Reshaping a nanobody against a Streptomyces ESAT-6-like protein

The surface this nanobody comes to cover is helical, a stretch of an ESAT-6-like protein from Streptomyces where charged and polar side chains mix with small and hydrophobic ones.

The target sequence is MAQGNDGVMLVTYSSLEQAASTIEKQAQRLDQTLEDLQSKIRSVSATFEGDAKTAADAAHKKWDNETRQIHNALKGIARAVREAGPAYQAGDKKAAGNF

The starting nanobody is QVQLQESGGGLVQAGGSLRLSCAASGSDINFYMMGWYRQAPGKQRELVAHSINVFLQTYADSVKGRFTISRDNAKNTVYLQMNSLKPEDTAVYYCNAEEFDRRGKDTEYWGQGTQVTVSS

Folding the sequences together gives this model.
Amino acid sequence: MAQGNDGVMLVTYSSLEQAASTIEKQAQRLDQTLEDLQSKIRSVSATFEGDAKTAADAAHKKWDNETRQIHNALKGIARAVREAGPAYQAGDKKAAGNF
Amino acid sequence: QVQLQESGGGLVQAGGSLRLSCAASGSDINFYMMGWYRQAPGKQRELVAHSINVFLQTYADSVKGRFTISRDNAKNTVYLQMNSLKPEDTAVYYCNAEEFDRRGKDTEYWGQGTQVTVSS
């Protein structure tokens, strides 16, 4: 939590850990939601034939790639939030990952 | 899965520049957070920079403005451009790749390191 009034922002590493954990939790929930939606779309596209099937298959591959990228970005942001705290900047990601 | 090979280290005078390369094989770096870490003798390994993706990079305070991490996804390679080098930048530099598994444990991979020595 920040509360400085002379240009100094004071944030504890425990609140950074909570923010990072929240981001990670929301990343997993978003990923599940996107997977569930894709599954519903696959059940509709399962009956497509010819050019429509080819287009649907390409779209699903692009969907897989882009949703994986969103997940990675959110997890990477959570990592960056942790890096603002002293424990993560000790240079041992395995120790930091035990939070 | 992914194998990382660093290169480009060496001896350089203070104020000089070096570019480190980290060539990846076995997997596409597009799906990894890539990073550079360094370890000086007797010190703990410390973060230098992350490339979270092609748009988002983060840096340790000690290197901001002097070092730039970048990717070339076509060459499956990550770079660390190091400018205005100082003796305190002397360390072994390690490339790191982390895969955030969508349903399991995150996995990380490390290169073997490349030595950078900055003389005054």

Numbering runs sequentially along each chain, without an antibody numbering scheme. Every structure and outcome here is computed, with each verdict drawn from a predicted interface and none from an experiment. Each step makes one or more replacements in the nanobody and is compared with the parent, the best design so far. Residues belong to the nanobody unless marked as the target's.

The first step is N30G, in CDR1. The starting design has no reliable placement on the target, so N30 has no contacts to assign. The variant ranks about level with it and is set aside. It also lacks a dependable pose, so added flexibility here seems to do little.

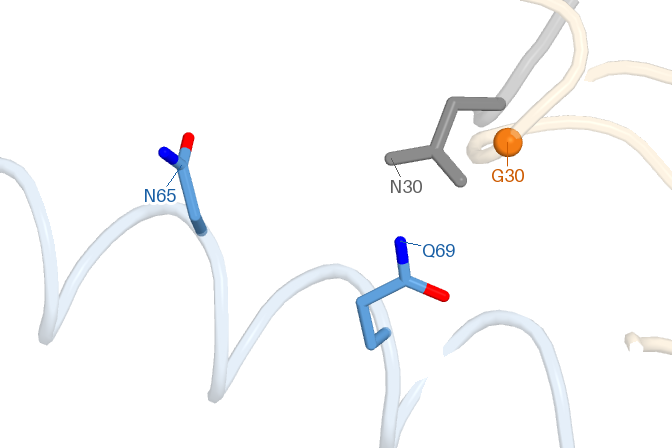
N30G near target N65 and Q69, with the old side chain in gray, the new one in orange and target residues in blue. Throughout, dashed lines are the polar contacts of just the one model drawn; the text counts only contacts that most of the models share.

D101G, in CDR3, removes an aspartate from the same unplaced parent. It is predicted to boost binding, and this variant becomes the parent. The nanobody now settles on the target, with the G101 backbone hydrogen bonding to target H71. Glycine may let the loop bend close to the helix, and shedding a negative charge could also help.

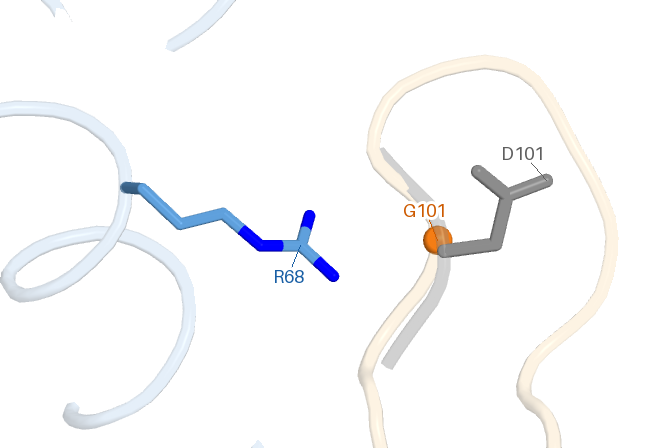
D101G with target R68.

Next comes M33L/V54I/L56I. In CDR1, M33 packs against target R79. In CDR2, V54 has no consistent partner and L56 rests on target I77. The trio ranks higher and is carried forward. The new residues repeat that pattern, while F31 gains packing on target Q69, and F100 gains a backbone hydrogen bond to target N72 and packing on target R79. The altered hydrophobic shapes may seat the loops better, but no single replacement can take the credit.

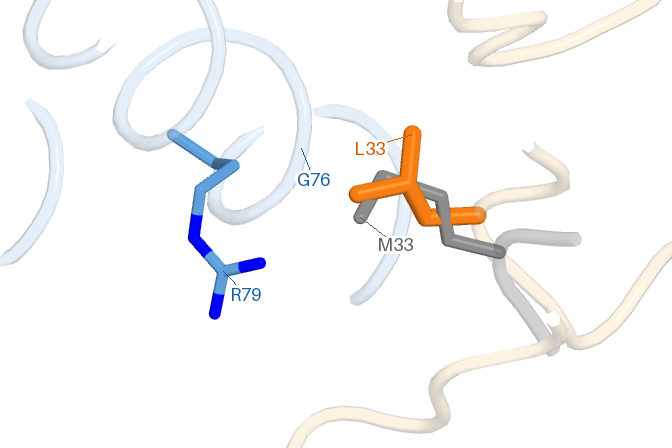
M33L with target G76 and R79.

I56N puts an amide in place of the isoleucine lying against target I77. Expected affinity falls sharply, and the parent stays. The variant has no reliable pose, probably because polar asparagine makes a poor partner for the target's hydrocarbon side chain.

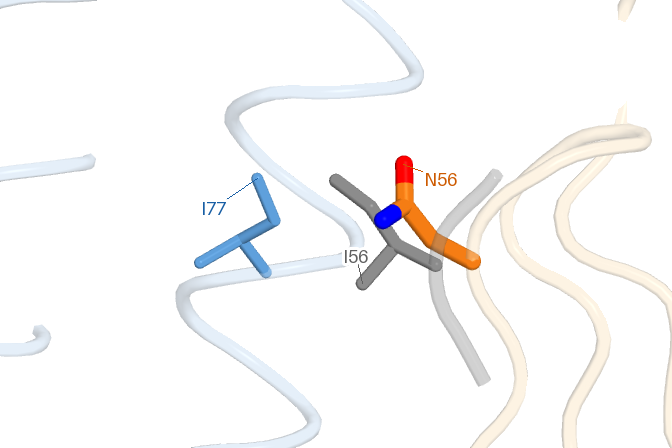
I56N with target I77.

E98K reverses the charge of a CDR3 glutamate that forms a salt bridge with target R79. This design ranks lower and is dropped. K98 still packs on that arginine, but brings two positive charges together, and F100 loses its packing on target N72. Trading attraction for repulsion is the likely cost.

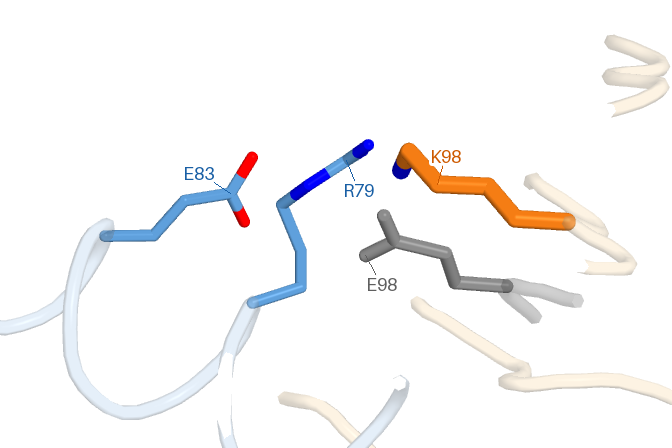
E98K with target R79 and E83.

Further along CDR3, R103 forms salt bridges with target D31 and E35, and the next step is R103S. It is predicted to diminish binding and is not kept. Serine only grazes target Q28. R102 gains a hydrogen bond to the backbone of target T67, but F100 slips off target R79. A short, neutral side chain presumably cannot replace arginine's reach toward the acidic pair.

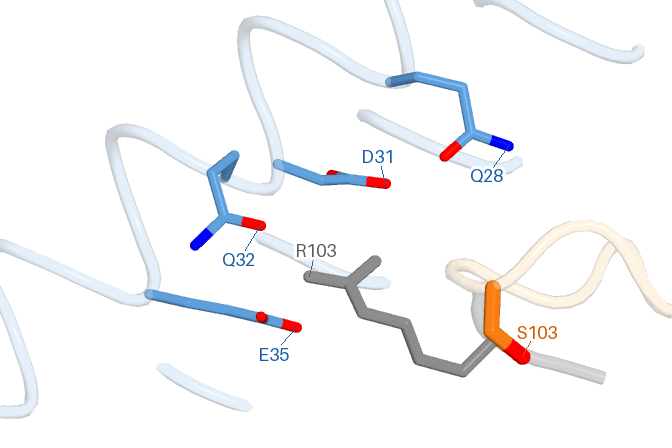
R103S with target Q28, D31, Q32 and E35.

L33S shrinks the leucine that packs on target R79. The variant ranks far below the parent and is discarded. It finds no dependable placement, which suggests that the long carbon stem of the arginine needs a sizeable nonpolar neighbor.

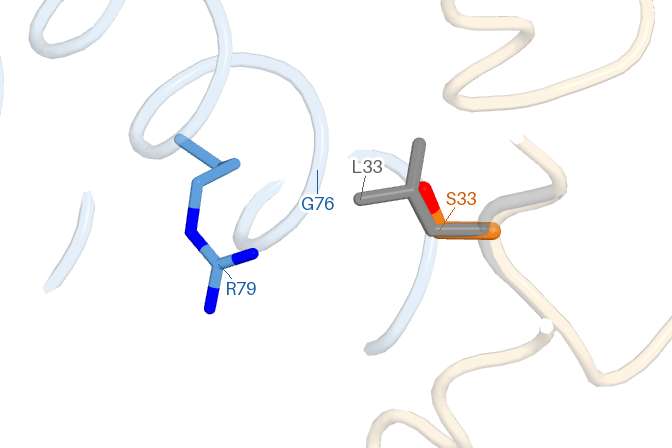
L33S laid onto the parent's pose, with target G76 and R79.

I52N/I56V/R103G alters three contacts together. I52, in CDR2, covers target A73, G76 and I77, I56 also touches target I77, and R103 pairs with target D31 and E35. The combination is expected to reduce affinity greatly, so the parent stands. No reliable pose emerges. Both hydrophobic packing and charge pairing may suffer, though this step alone cannot separate them.

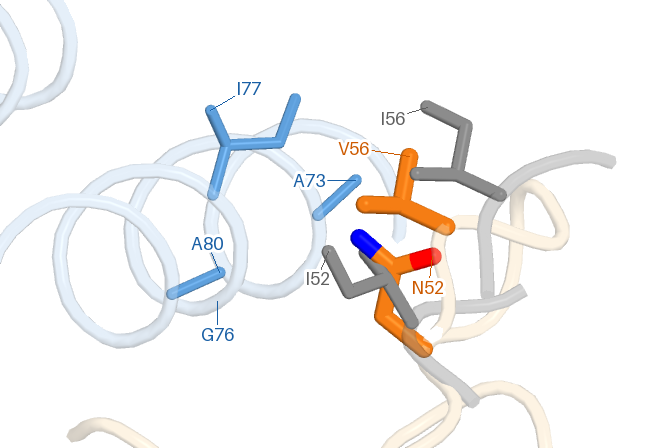
I52N and I56V with target A73, G76, I77 and A80.

I56V/R103G makes just two of those replacements, at the residues facing target I77 and the acidic pair. It ranks lower and is also dropped. Neither new residue holds a steady contact, and framework L47 leaves target E83, although F100 gains a backbone hydrogen bond to target H71. Valine may be too short, and glycine cannot form salt bridges. Since this variant fares less badly than the previous one, I52N appears to add harm of its own, at least in this company.

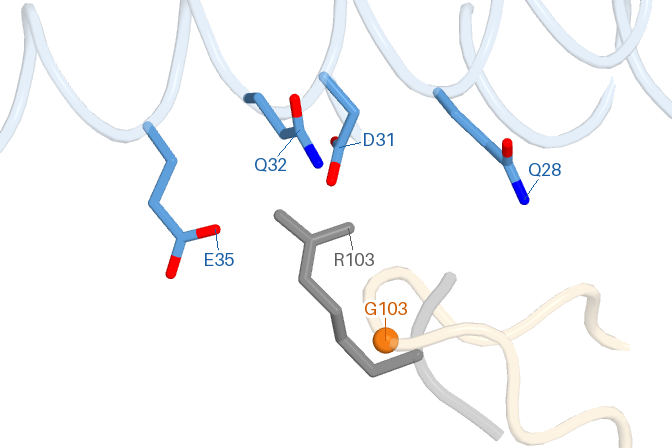
R103G with target Q28, D31, Q32 and E35.

L33E offers an acid in place of the leucine against target R79. Predicted binding is greatly diminished, and leucine stays. The model cannot place this variant with confidence, despite the opposite charge nearby. Taken with serine, the result suggests that position 33 supplies nonpolar packing, as methionine and leucine both do.

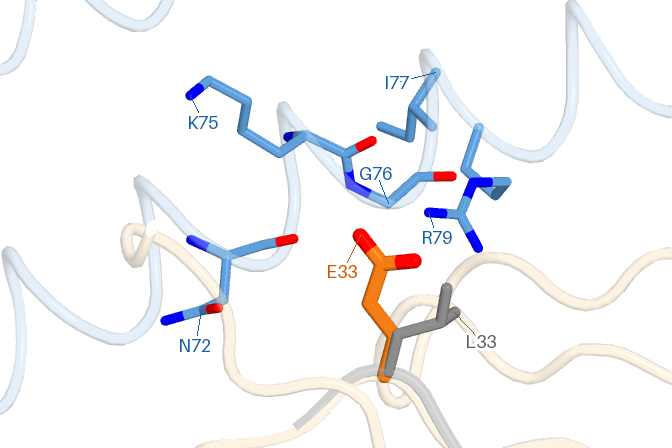
L33E laid onto the parent's pose, with target N72, K75, G76, I77 and R79.

F55G removes a CDR2 aromatic ring that has no steady contact with the target. The variant ranks higher and takes over as parent. G55 has no partner either, but N53 now packs on target A73 and hydrogen bonds to the backbones of target Q69 and A73. The benefit seems indirect, with glycine perhaps allowing a turn that brings N53 to the helix.

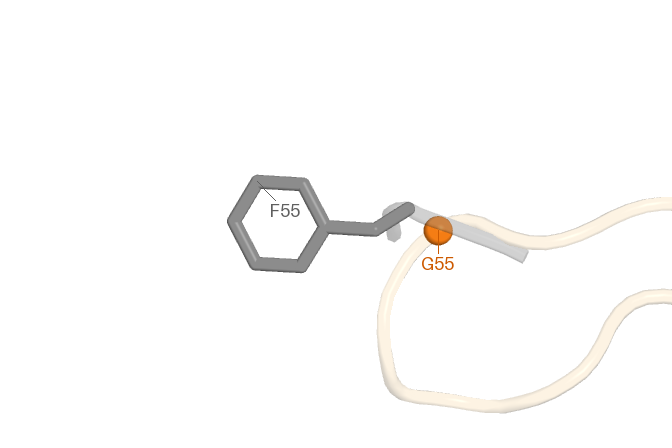
F55G, with no target residue close enough to draw.

E98T/D106S takes two acids from CDR3. E98 bridges to target R79, which D106 only brushes. The pair is expected to reduce affinity and is left behind. T98 makes only glancing contact with target N72 and R79, S106 has no steady partner, and R102 loses packing on target R68. A new salt bridge from E108 to target R79 and a backbone hydrogen bond from F100 to target H71 do not compensate. Losing E98 is a plausible cause, given E98K, but D106S may contribute.

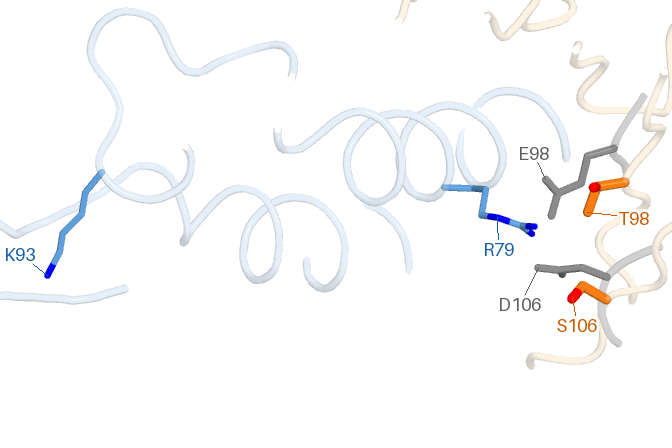
E98T and D106S with target R79 and K93.

I52T puts a smaller, more polar residue where isoleucine spans target A73, G76 and I77. This is predicted to boost binding, and the variant becomes the parent. T52 packs only on target G76, and N53 loses its hydrogen bond to target A73, so the contacts do not explain the gain. Threonine keeps isoleucine's branching next to the backbone, which asparagine lacks, so shape may matter more here than hydrophobicity.

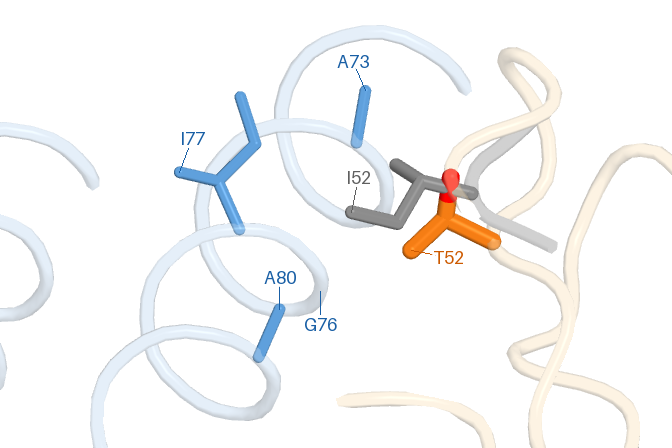
I52T with target A73, G76, I77 and A80.

F100P replaces a CDR3 residue that packs on target N72, K75, G76 and R79 and makes a backbone hydrogen bond to target N72. The design ranks far lower and is not kept. It has no dependable pose. Proline removes the broad aromatic ring, restricts the backbone and has no amide hydrogen to donate, any of which could unseat the loop.

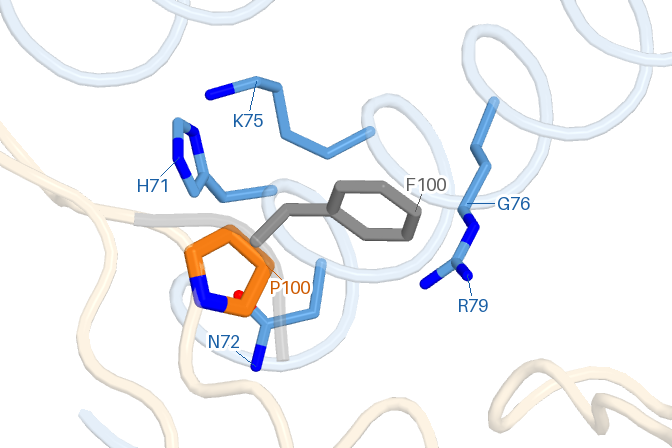
F100P with target H71, N72, K75, G76 and R79.

Its neighbor E99 forms a salt bridge with target R68, and the next replacement is E99L. A large reduction in affinity is expected, so glutamate remains. The variant cannot be placed reliably. Leucine has similar bulk but no charge, which points to the salt bridge as an important anchor.

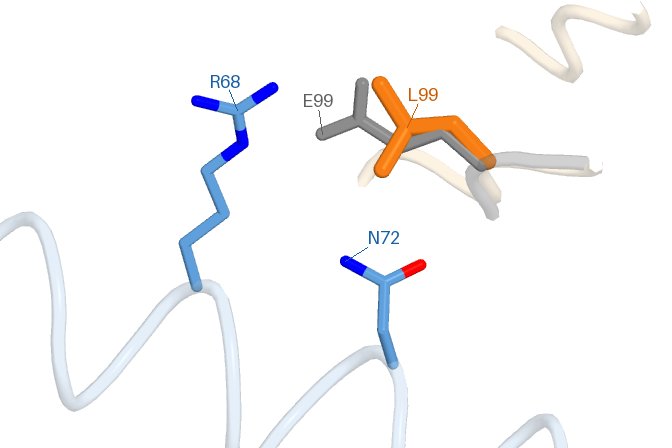
E99L laid onto the parent's pose, with target R68 and N72.

T58H enlarges a CDR2 residue that packs on target A80 and hydrogen bonds to target E83. It ranks below the parent and is set aside. Histidine packs on target E83 but keeps neither original interaction, while Y37 picks up target A90. Threonine's compact pairing of methyl and hydroxyl probably suits this spot better.

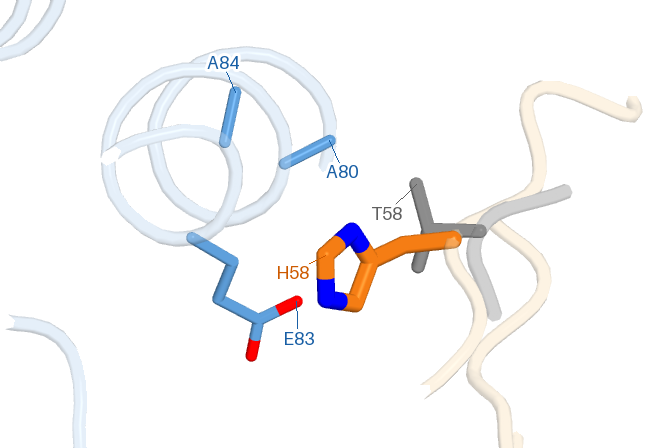
T58H with target A80, E83 and A84.

Q57T/T107L changes one residue in CDR2 and one in CDR3, neither in steady contact with the target. Together they are expected to enhance affinity, and both are carried forward. The new side chains also lack steady partners, yet N53 recovers its hydrogen bond to the backbone of target A73, and the R103 bridge to target D31, missing in the parent, returns. Better loop positioning may be responsible, though the two contributions cannot be separated.

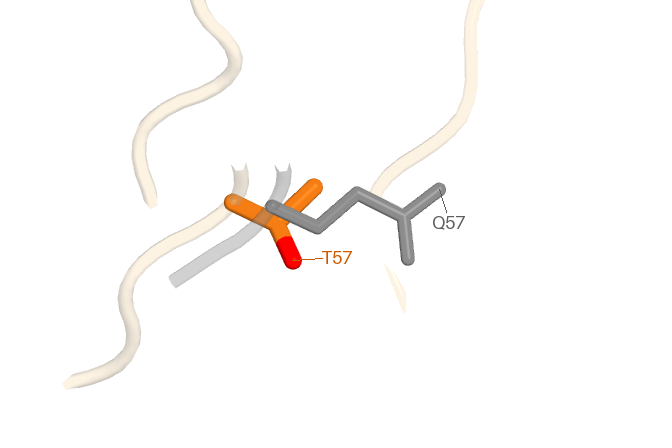
Q57T, with no target residue close enough to draw.

F31R replaces a CDR1 ring that packs on target N65, R68 and Q69. It is predicted to diminish binding severely, and the parent is retained. R31 packs on target R68, but both it and R102 now hold positive charge near that arginine. The N53 bond to target A73, I54 packing on target A73 and the R103 bridge to target D31 all disappear. Repulsion and the missing ring probably disturb all three loops.

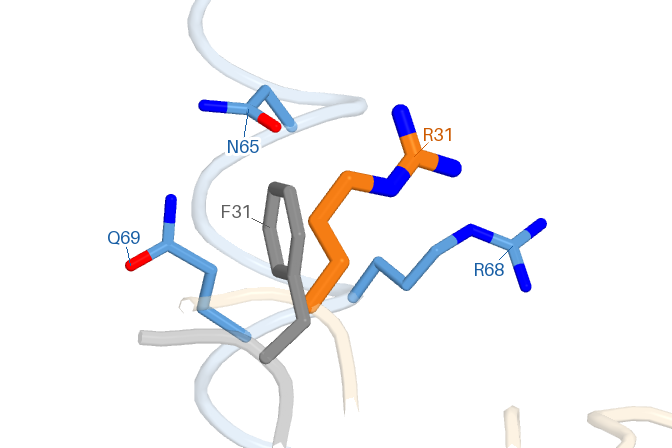
F31R with target N65, R68 and Q69.

The best design overall carries M33L/I52T/V54I/F55G/L56I/Q57T/D101G/T107L. It ranks far above the start and has a confidently predicted interface.

Its sequence is QVQLQESGGGLVQAGGSLRLSCAASGSDINFYLMGWYRQAPGKQRELVAHSTNIGITTYADSVKGRFTISRDNAKNTVYLQMNSLKPEDTAVYYCNAEEFGRRGKDLEYWGQGTQVTVSS

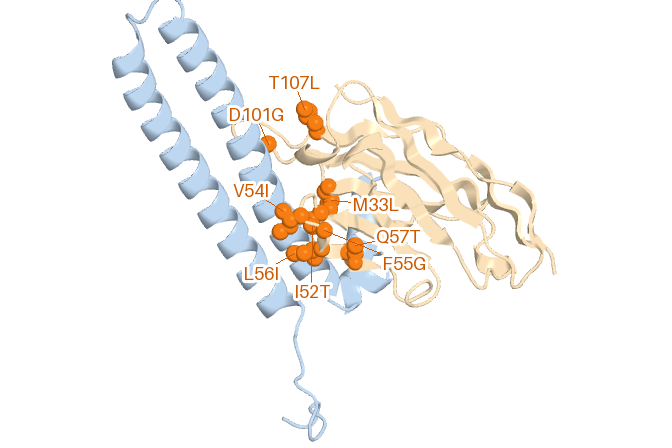
The final complex, with the target in pale blue, the nanobody in pale orange and side chains that differ from the start as orange spheres.

Against this target, the predictions favor a nonpolar core with matched charges around it. F100 lies across target N72, K75, G76 and R79, L33 supports the stem of target R79, F31 covers target N65, R68 and Q69, and I54 and I56 meet target I77. Glutamates at 98 and 99 pair with target R79 and R68, while R103 reaches target D31 and E35. R102 also bridges to target D31, though it is never varied.

Compact residues suit the close approaches, with threonine at 52 against target G76 and at 58 beside target A80 and E83. Glycines at 55 and 101 seem to help the loops form hydrogen bonds with the helix, through N53 and the G101 backbone. The predictions argue against positive charge at 31 or 98, serine or glutamate at 33, asparagine at 56 and probably 52, histidine at 58, proline at 100, and removing the charges at 99 or 103.